The starting design was a nanobody modeled against the substrate-binding protein of a LysR family transcriptional regulator from Nonomuraea. Both the complexes and the binding outcomes described here were predicted by computation, not measured.

Target: MRFADEFLAVVPRRHPLAGRDRAGLAELVEAGVADPGGTCGPLLAEGFEAHGVEWRPAHVVRDVATVLAMADAGITAGVVPAIAAPRPAPPGVVLLPLDPPLHRTVYIRYRSGDDRAALLAEHLAAR

Starting nanobody: QVQLQESGGGLVQPGGSLRLSCAASGTTLGNNAAGWYRQAPGKERELVASIFRSGKTDYAESVEGRFTISRDNVKNTLYLQMNSLKPEDTAMYYCRDYATNSWGQGTQVTVSS

Folding the sequences together gives this model.
């Protein structure tokens, strides 16, 4: 099974983009951005560069939780997959769609008849 | 090493003007976003004005129309022109280079009659 997942900007409340409806790709990089690492890094680089924006993160970290914690503390903005974003967002940040949007394809493999994996896939896709 | 040095603060009467400067070294202000923040005693530090590489500017609602952020890329210096100053503008003013998360030491602006 596969589905599309959107990338979101995680923006500290005291940040120049915090009052916007969307986070522009170039402006986000100019204001400093954290990369959650892993499989997200190459996808973000590809997505930003496809829109004419050099991907040059100010921080490269190991996971989404670290990006969220840094942003909540006011250290940096970041980019995370929407599926990994907490609801509600931490009190020190806002979550903004990117402009233009960037997506990734998420793959879930399971054996025919494994209802637990199918239910999980439907839950993640519905988020 | 990144260094940001603010200057131009002082004591001024209501309705007066000041121009703040932020000289940068170890970073190129024109390549990234930069901004001015302020912190009054007992209050949280707040964003006052920002400027992006394109020259696009944003202002806090409380200062829009009175303050102007600008940048001289040759001098690597960020400016804040503050007109029609009010007692509420009294604060320590800091410049910030966002990409390096660098702050200056601050310059005091005091507006009192």
């Amino acid at each position: 099974m596969r589905f599309a997942d959107e990338f979101l900007a995680v923006v500290p409340r005291r940040h120049p983009l915090a009052g916007r409806d969307r986070a522009g790709l170039a402006e986000l990089v100019e204001a400093g951005v954290a990369d959650p690492g892993g499989t997200c890094g190459p996808l973000l680089a590809e997505g930003f560069e496809a829109h004419g924006v050099e991907w040059r993160p100010a921080h490269v970290v190991r996971d989404v939780a670290t990006v969220l914690a840094m942003a909540d503390a006011g250290i940096t903005a970041g980019v995370v997959p929407a599926i990994a974003a907490p609801r509600p967002a931490p009190p020190g940040v806002v979550l903004l769609p990117l402009d233009p949007p960037l997506h990734r394809t998420v793959y879930i493999r399971y054996r025919s008849g494994d209802d637990r994996a199918a239910l999980l896939a439907e839950h993640l896709a519905a988020r | 090493q990144v260094q940001l040095q603010e200057s131009g603060g002082g004591l001024v009467q209501p309705g007066g003007s000041l121009r703040l400067s932020c000289a940068a070294s170890g970073t190129t202000l024109g390549n990234n976003a930069a901004g001015w923040y302020r912190q009054a005693p007992g209050k949280e530090r707040e964003l006052v004005a920002s400027i992006f590489r394109s020259g696009k500017t944003d202002y806090a609602e409380s200062v829009e129309g009175r303050f102007t952020i600008s940048r001289d890329n040759v001098k690597n210096t960020l400016y804040l022109q503050m007109n029609s100053l009010k007692p509420e503008d009294t604060a320590m003013y800091y410049c910030r280079d966002y990409a390096t998360n660098s702050w200056g030491q601050g310059t005091q602006v005091t507006v009192s009659s």

Residues are numbered sequentially along each chain, without an antibody numbering scheme. The binder's Leu47, Ser50, Phe52 and Tyr98 gathered around target Pro16, while its Ala33 and Arg53 hydrogen-bonded through their backbones to target Glu30. Framework residues Tyr37, Glu44 and Arg45 held target Arg14, and the binder's Lys56 and Asp58 formed salt bridges with target Glu27 and Arg20, respectively.

Each variant was built on, and compared with, the best design so far, called the template. All changes were in the binder.

## Position 99: arginine

The first variant had arginine in place of Ala99, a CDR3 residue that only grazed target Glu30, Ala31, Gly32 and Ala58. It was superior by the score and became the template. Arg99 hydrogen-bonded to the backbones of target Val29 and Arg56 and lay against Gly32, Arg56 and Ala58. Its reach probably outweighed the nearby like charge and the loss of binder Asn32's hydrogen bond to target Arg56.

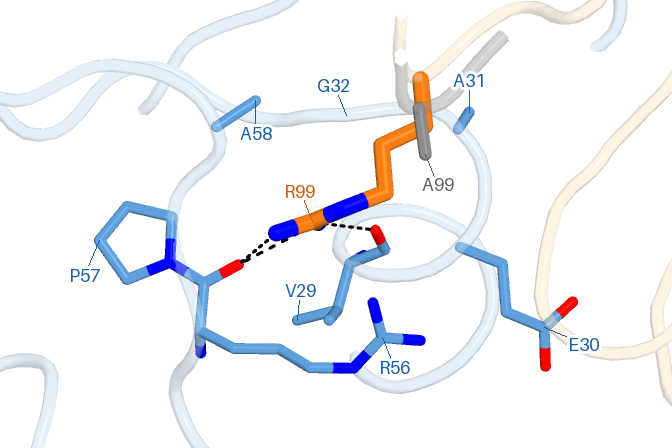
Arginine in place of Ala99 near target Val29, Arg56 and Ala58, with the old side chain gray, the new one orange and the target's residues blue. The close-ups each come from a single predicted structure, whose polar contacts are dashed; the text counts only contacts that most of the models share.

## Position 99: serine

Serine in place of Arg99 exchanged the side chain spanning target Val29 to Ala58 for a small polar one. The change was predicted to be severely damaging. No reliable pose emerged. Serine presumably could not reach the same carbonyls, though that does not explain why alanine had supported a pose.

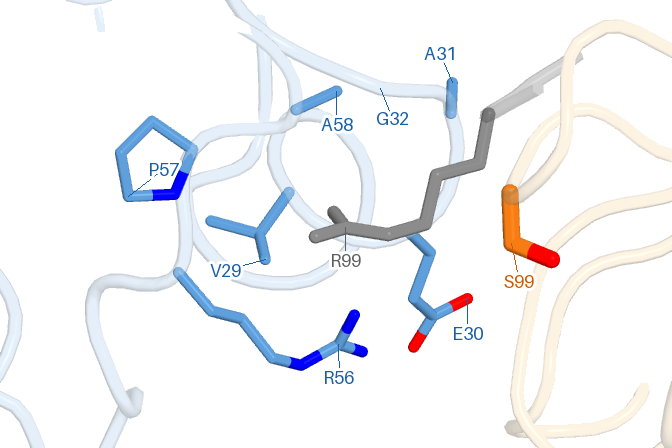
Serine in place of Arg99 near target Val29, Gly32 and Arg56.

## Positions 50 and 96

This variant combined methionine in place of Ser50, which rested on target Pro16, with asparagine in place of Arg96, which hydrogen-bonded to the backbone of target Gly74. By the score it was far inferior. The model could not place it with confidence; crowding at the proline or a lost hydrogen bond might have been responsible.

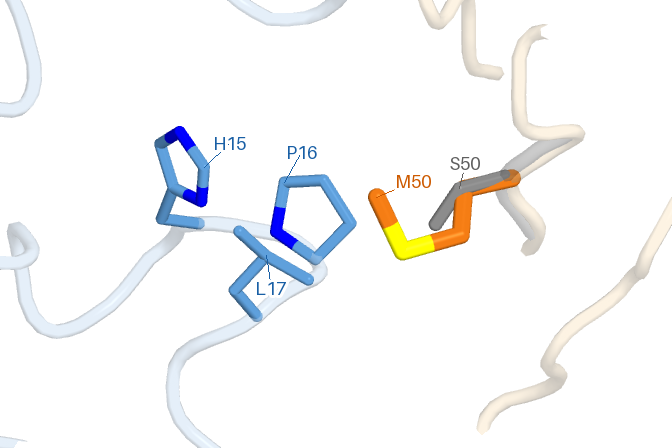
Methionine in place of Ser50, overlaid on the earlier pose beside target His15, Pro16 and Leu17.

## Positions 52 and 53

In CDR2, tyrosine in place of Phe52 accompanied isoleucine in place of Arg53. The phenylalanine had contacted target Pro16, Leu17 and Glu27, and the arginine Glu30. The pair was predicted to be highly damaging, and the binder's position became uncertain. An added hydroxyl or a branched side chain may have fitted poorly, but their effects were not separated.

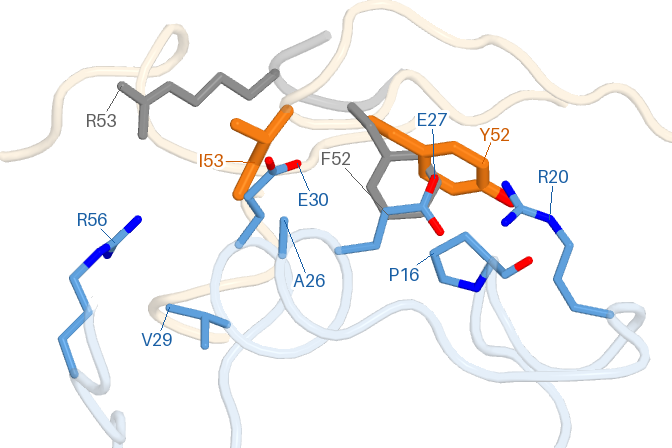
Tyrosine in place of Phe52 and isoleucine in place of Arg53, overlaid on the earlier pose near target Pro16, Glu27 and Glu30.

## Position 99: glutamine

Glutamine in place of Arg99 put a shorter, neutral donor where arginine had bonded to the backbones of target Val29 and Arg56. This variant was inferior by the score. Gln99 merely brushed target Arg56 and Ala58, although binder Asn32 regained its hydrogen bond. Polarity without arginine's length and charge seemed insufficient.

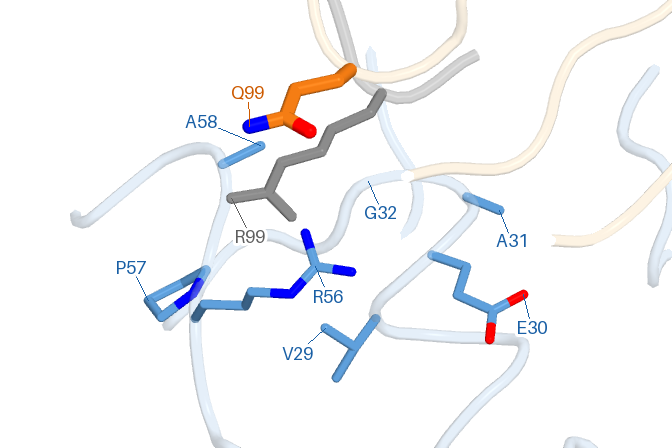
Glutamine in place of Arg99 near target Val29, Arg56 and Ala58.

## Positions 32 and 96

Proline in place of Asn32 was paired with lysine in place of Arg96. The CDR1 asparagine had lightly touched target Glu30 and Arg56, and the arginine had bonded to target Gly74. Heavy damage to binding was predicted, with no dependable pose. Proline restricts the backbone and lysine lacks arginine's broad donor group, so either could have mattered.

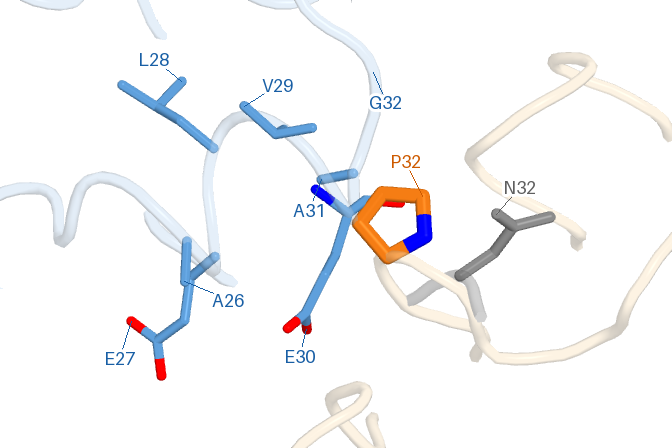
Proline in place of Asn32, overlaid on the earlier pose near target Val29, Glu30 and Ala31.

## Position 32: tyrosine

Tyrosine in place of Asn32 brought a ring to that same marginal contact with target Glu30 and Arg56. The variant was far inferior by the score and had no trustworthy pose. So light a contact does not explain the loss; the asparagine may have helped shape CDR1.

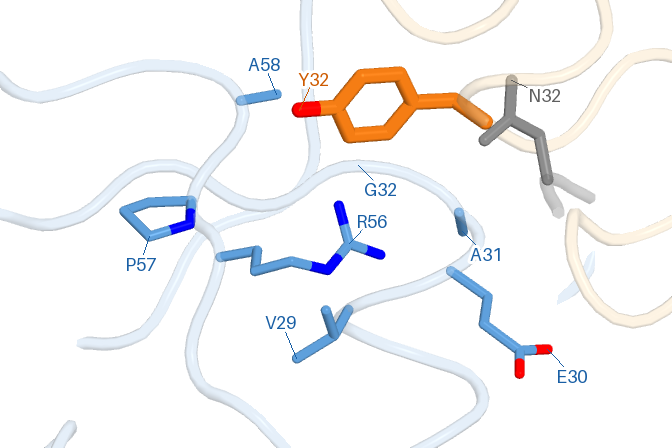
Tyrosine in place of Asn32 near target Glu30 and Arg56.

## Positions 31 and 99

Next came serine in place of Asn31 and alanine in place of Arg99, both residues that had hydrogen-bonded to target Arg56. Together they were predicted to be very damaging, and no convincing complex formed. Because the starting design had docked with Ala99, the serine probably added to the cost of losing arginine.

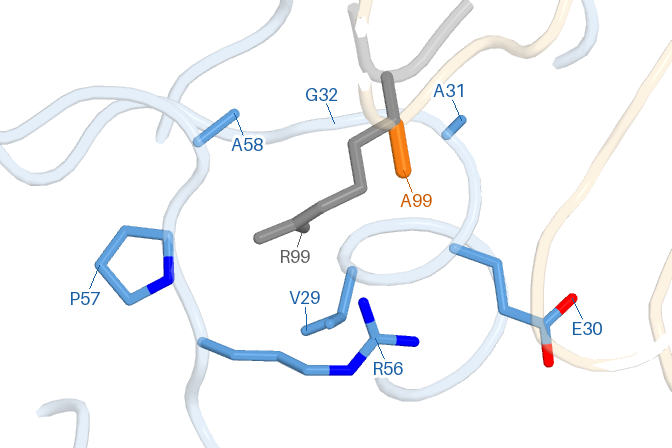
Alanine in place of Arg99 near target Val29, Gly32 and Arg56.

## Positions 33 and 99

Leucine in place of Ala33 was also tried with alanine in place of Arg99. Ala33 had lain against target Glu30 and Ala31, next to the stretch that Arg99 gripped. The score marked the variant as inferior. Leu33 reached target Pro16 and kept the backbone bond to Glu30, but apparently could not compensate for Ala99's faint contacts.

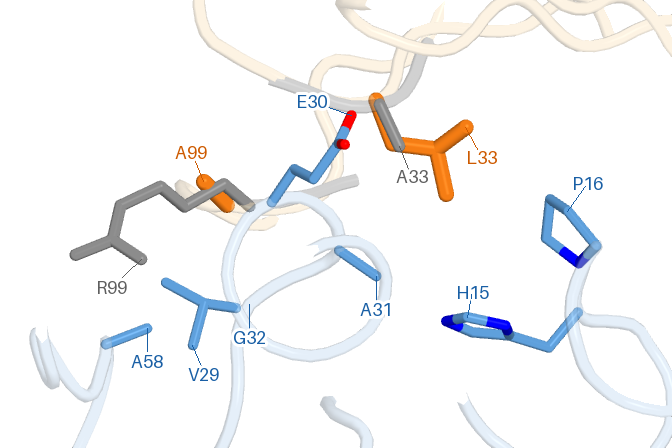
Leucine in place of Ala33 and alanine in place of Arg99 near target Pro16, Glu30 and Ala31.

## Position 98

Phenylalanine in place of Tyr98 removed the hydroxyl from a CDR3 ring resting on target Pro16 and Ala31. The change was predicted to be strongly advantageous and entered the template. Phe98 kept both contacts, and binder Leu47 now also met target His15. The contacts alone hardly explain so large a gain, but this nonpolar patch may have penalized a hydroxyl with no bonding partner.

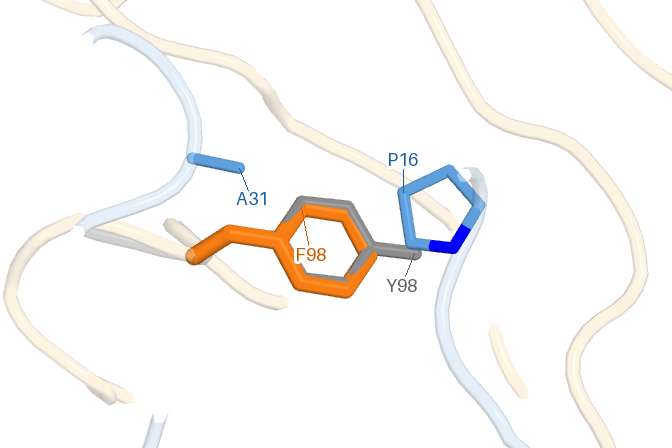
Phenylalanine in place of Tyr98 beside target Pro16 and Ala31.

## Positions 33 and 53

Leucine in place of Ala33 returned, now with serine in place of Arg53. Both old residues had leaned on target Glu30 and bonded to it through their backbones. Superior by the score, this variant became the template. Leu33 covered target Pro16 and Ala31, while Ser53 added a side-chain hydrogen bond to Glu30. Binder Phe52 traded target Pro16 for Glu30. Better nonpolar filling and the new bond may both have helped.

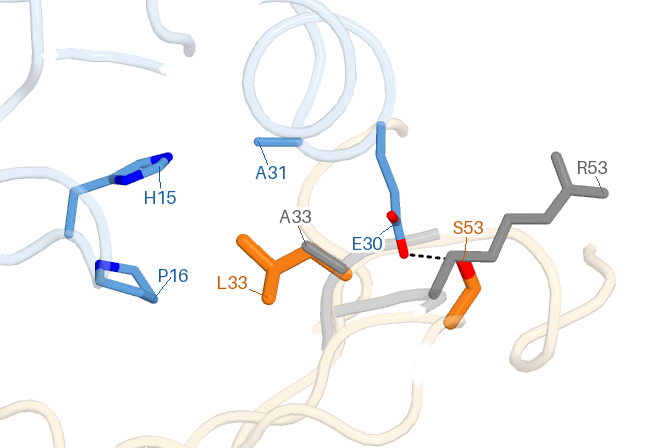
Leucine in place of Ala33 and serine in place of Arg53 near target Pro16, Glu30 and Ala31.

## Positions 52 and 98

Tyrosine in place of Phe52 was combined with aspartate in place of Phe98. The first ring had contacted target Leu17, Glu27 and Glu30, the second His15, Pro16 and Ala31. The predicted effect was severely damaging. The binder adopted a different pose, with Tyr52 on target His103 and Asp98 beside the like-charged target Asp5. A carboxylate would plausibly suit the original nonpolar patch poorly, though the tyrosine may have contributed.

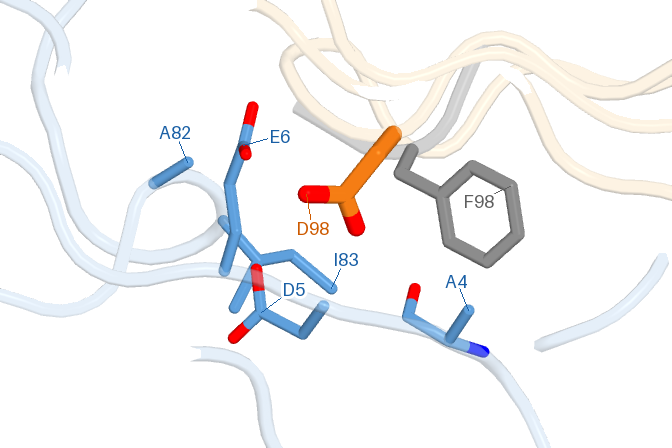
Aspartate in place of Phe98 near target Ala4, Asp5 and Glu6, with the old binder overlaid on the new pose.

## Position 32: arginine

Arginine in place of Asn32 put a positive charge at a position that just skimmed target Glu30. It proved inferior by the score. Arg32 formed no salt bridge, and although some packing appeared elsewhere, binder Lys56, Arg96 and Phe98 lost contacts with target Glu27, Gly74 and His15, respectively. The effect was probably indirect, again perhaps through loop shape.

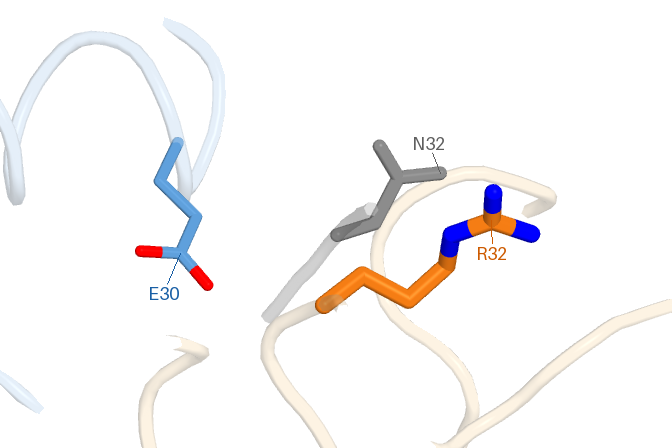
Arginine in place of Asn32 beside target Glu30.

## Positions 34 and 52

This variant had threonine in place of Ala34, which made no lasting target contact, and tryptophan in place of Phe52, which lay on target Leu17, Glu27 and Glu30. The pair was predicted to be advantageous and was carried into the template. Trp52 extended to target Ala31, although binder Lys56 lost its salt bridge with target Glu27. Thr34 stayed off the target. The broader ring offers a plausible explanation, but an indirect effect of threonine cannot be excluded.

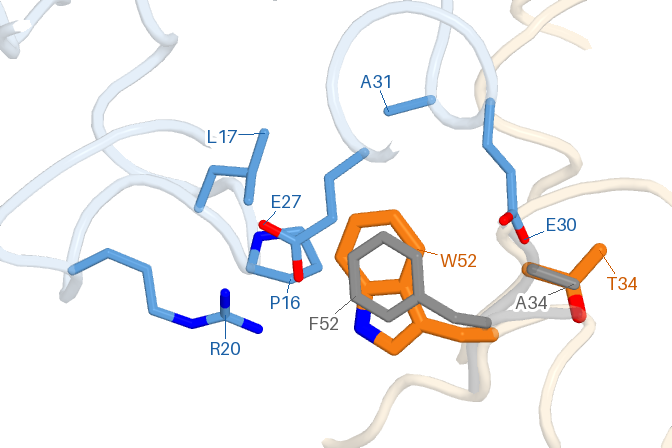
Threonine in place of Ala34 and tryptophan in place of Phe52 near target Leu17, Glu27, Glu30 and Ala31.

## Positions 50 and 52

Tryptophan in place of Ser50 came with histidine in place of Trp52. The serine had touched target Pro16, and the old tryptophan had stretched from target Leu17 to Ala31. The result was far inferior by the score. His52 hydrogen-bonded to target Glu30 but gave up the ring's other contacts, and Trp50 touched only Pro16. Lost coverage, crowding or both were likely at fault.

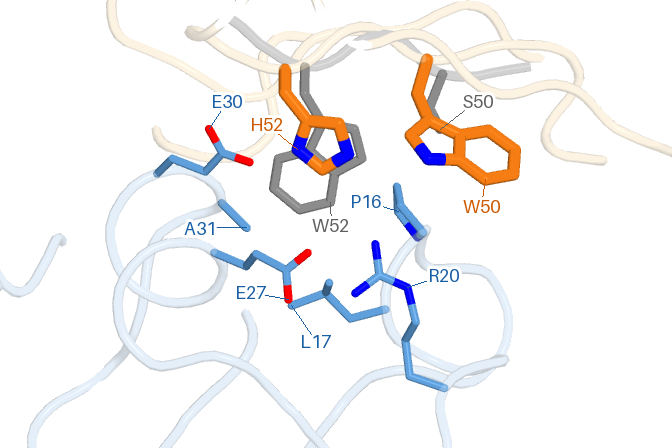
Tryptophan in place of Ser50 and histidine in place of Trp52 near target Pro16, Leu17 and Glu30.

## Positions 99 and 101

Glutamate in place of Arg99 was joined by arginine in place of Asn101. Arg99 had bonded to the backbones of target Val29, Ala31 and Arg56, and Asn101 had rested on target Ile75. These changes were predicted to be highly damaging, leaving no credible pose. Glutamate's carboxylate cannot donate hydrogen bonds to carbonyls, a likely cost despite the nearby target Arg56. Arg101's share remained unknown.

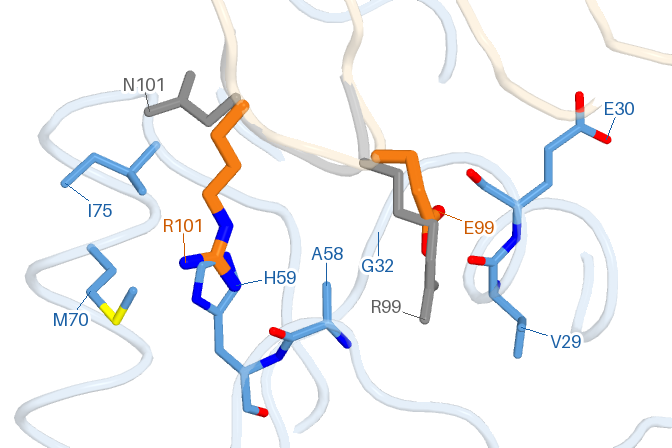
Glutamate in place of Arg99 and arginine in place of Asn101, overlaid on the earlier pose near target Val29, Ala58 and Ile75.

## Position 33

Tryptophan in place of Leu33 enlarged the side chain covering target Pro16 and Ala31. By the score, the variant was far inferior. Trp33 also reached target Leu17 and Glu30, and new hydrogen bonds formed around target Arg56. However, binder Tyr37, Leu47 and Ser50 lost their contacts with target Arg14, His15 and Pro16, respectively. The bulky ring may have levered the framework away.

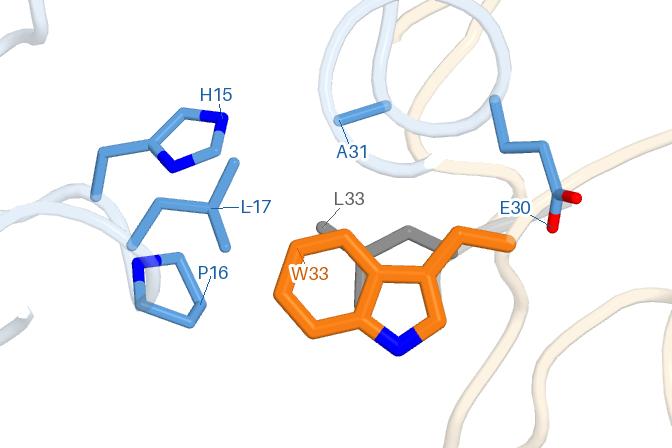
Tryptophan in place of Leu33 near target Pro16, Leu17, Glu30 and Ala31.

## Positions 98 and 99

Methionine in place of Phe98 and glutamate in place of Arg99 altered both the ring on target His15, Pro16 and Ala31 and its neighbor's bonds to the target backbone. The prediction was again severely damaging, with no secure placement. Losing arginine's donors could account for this, so methionine's own effect was unresolved.

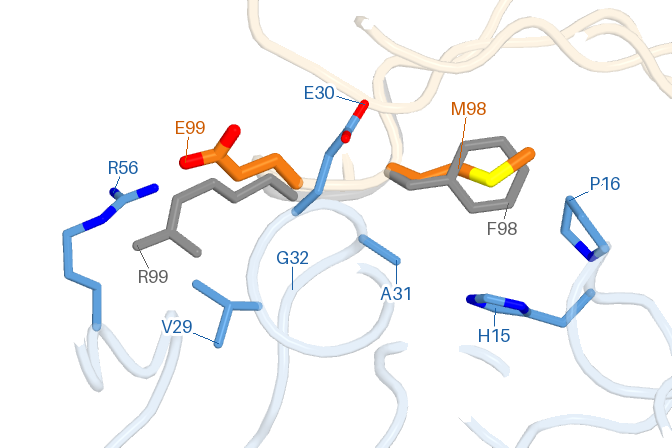
Methionine in place of Phe98 and glutamate in place of Arg99, overlaid on the earlier pose near target Pro16, Ala31 and Arg56.

## What the target favors

The best design overall carried Leu33, Thr34, Trp52, Ser53, Phe98 and Arg99. It was far superior to the starting design by the score, and its interface was modeled with confidence.

Final nanobody: QVQLQESGGGLVQPGGSLRLSCAASGTTLGNNLTGWYRQAPGKERELVASIWSSGKTDYAESVEGRFTISRDNVKNTLYLQMNSLKPEDTAMYYCRDFRTNSWGQGTQVTVSS

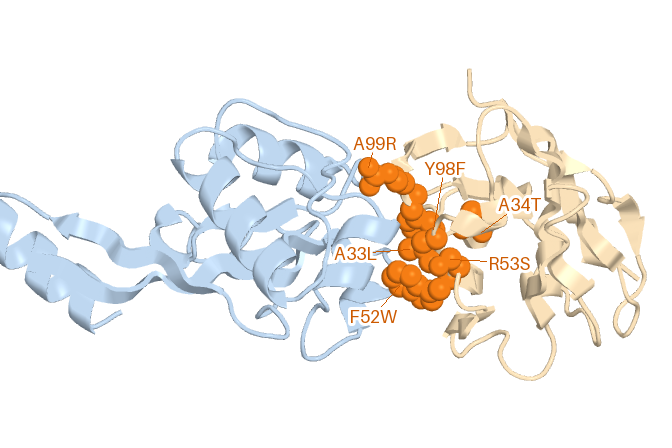
The whole final complex, with the target pale blue, the binder pale orange and the side chains that differ from the start as orange spheres.

The predictions favor a nonpolar cover over target Pro16, Leu17 and Ala31, with phenylalanine at binder position 98, leucine at 33 and a broad aromatic ring at 52. They also favor arginine at 99, whose long side chain can donate hydrogen bonds to the backbone of target Val29 and Arg56. A small donor at binder position 53 appears to suit target Glu30. Support for the choices at 33, 52 and 53 comes from paired changes and is less certain.

Around this core, the favored design retained its framework contacts with target Arg14, the salt bridge from binder Asp58 to target Arg20, and the bonds from binder Arg96 to the backbone of target Gly74 and Ile75. The predictions argue against replacing binder Asn32, placing tryptophan at 33 or shortening the side chain at 99. More tentatively, they disfavor bulk at 50 and acidic residues at 98 or 99.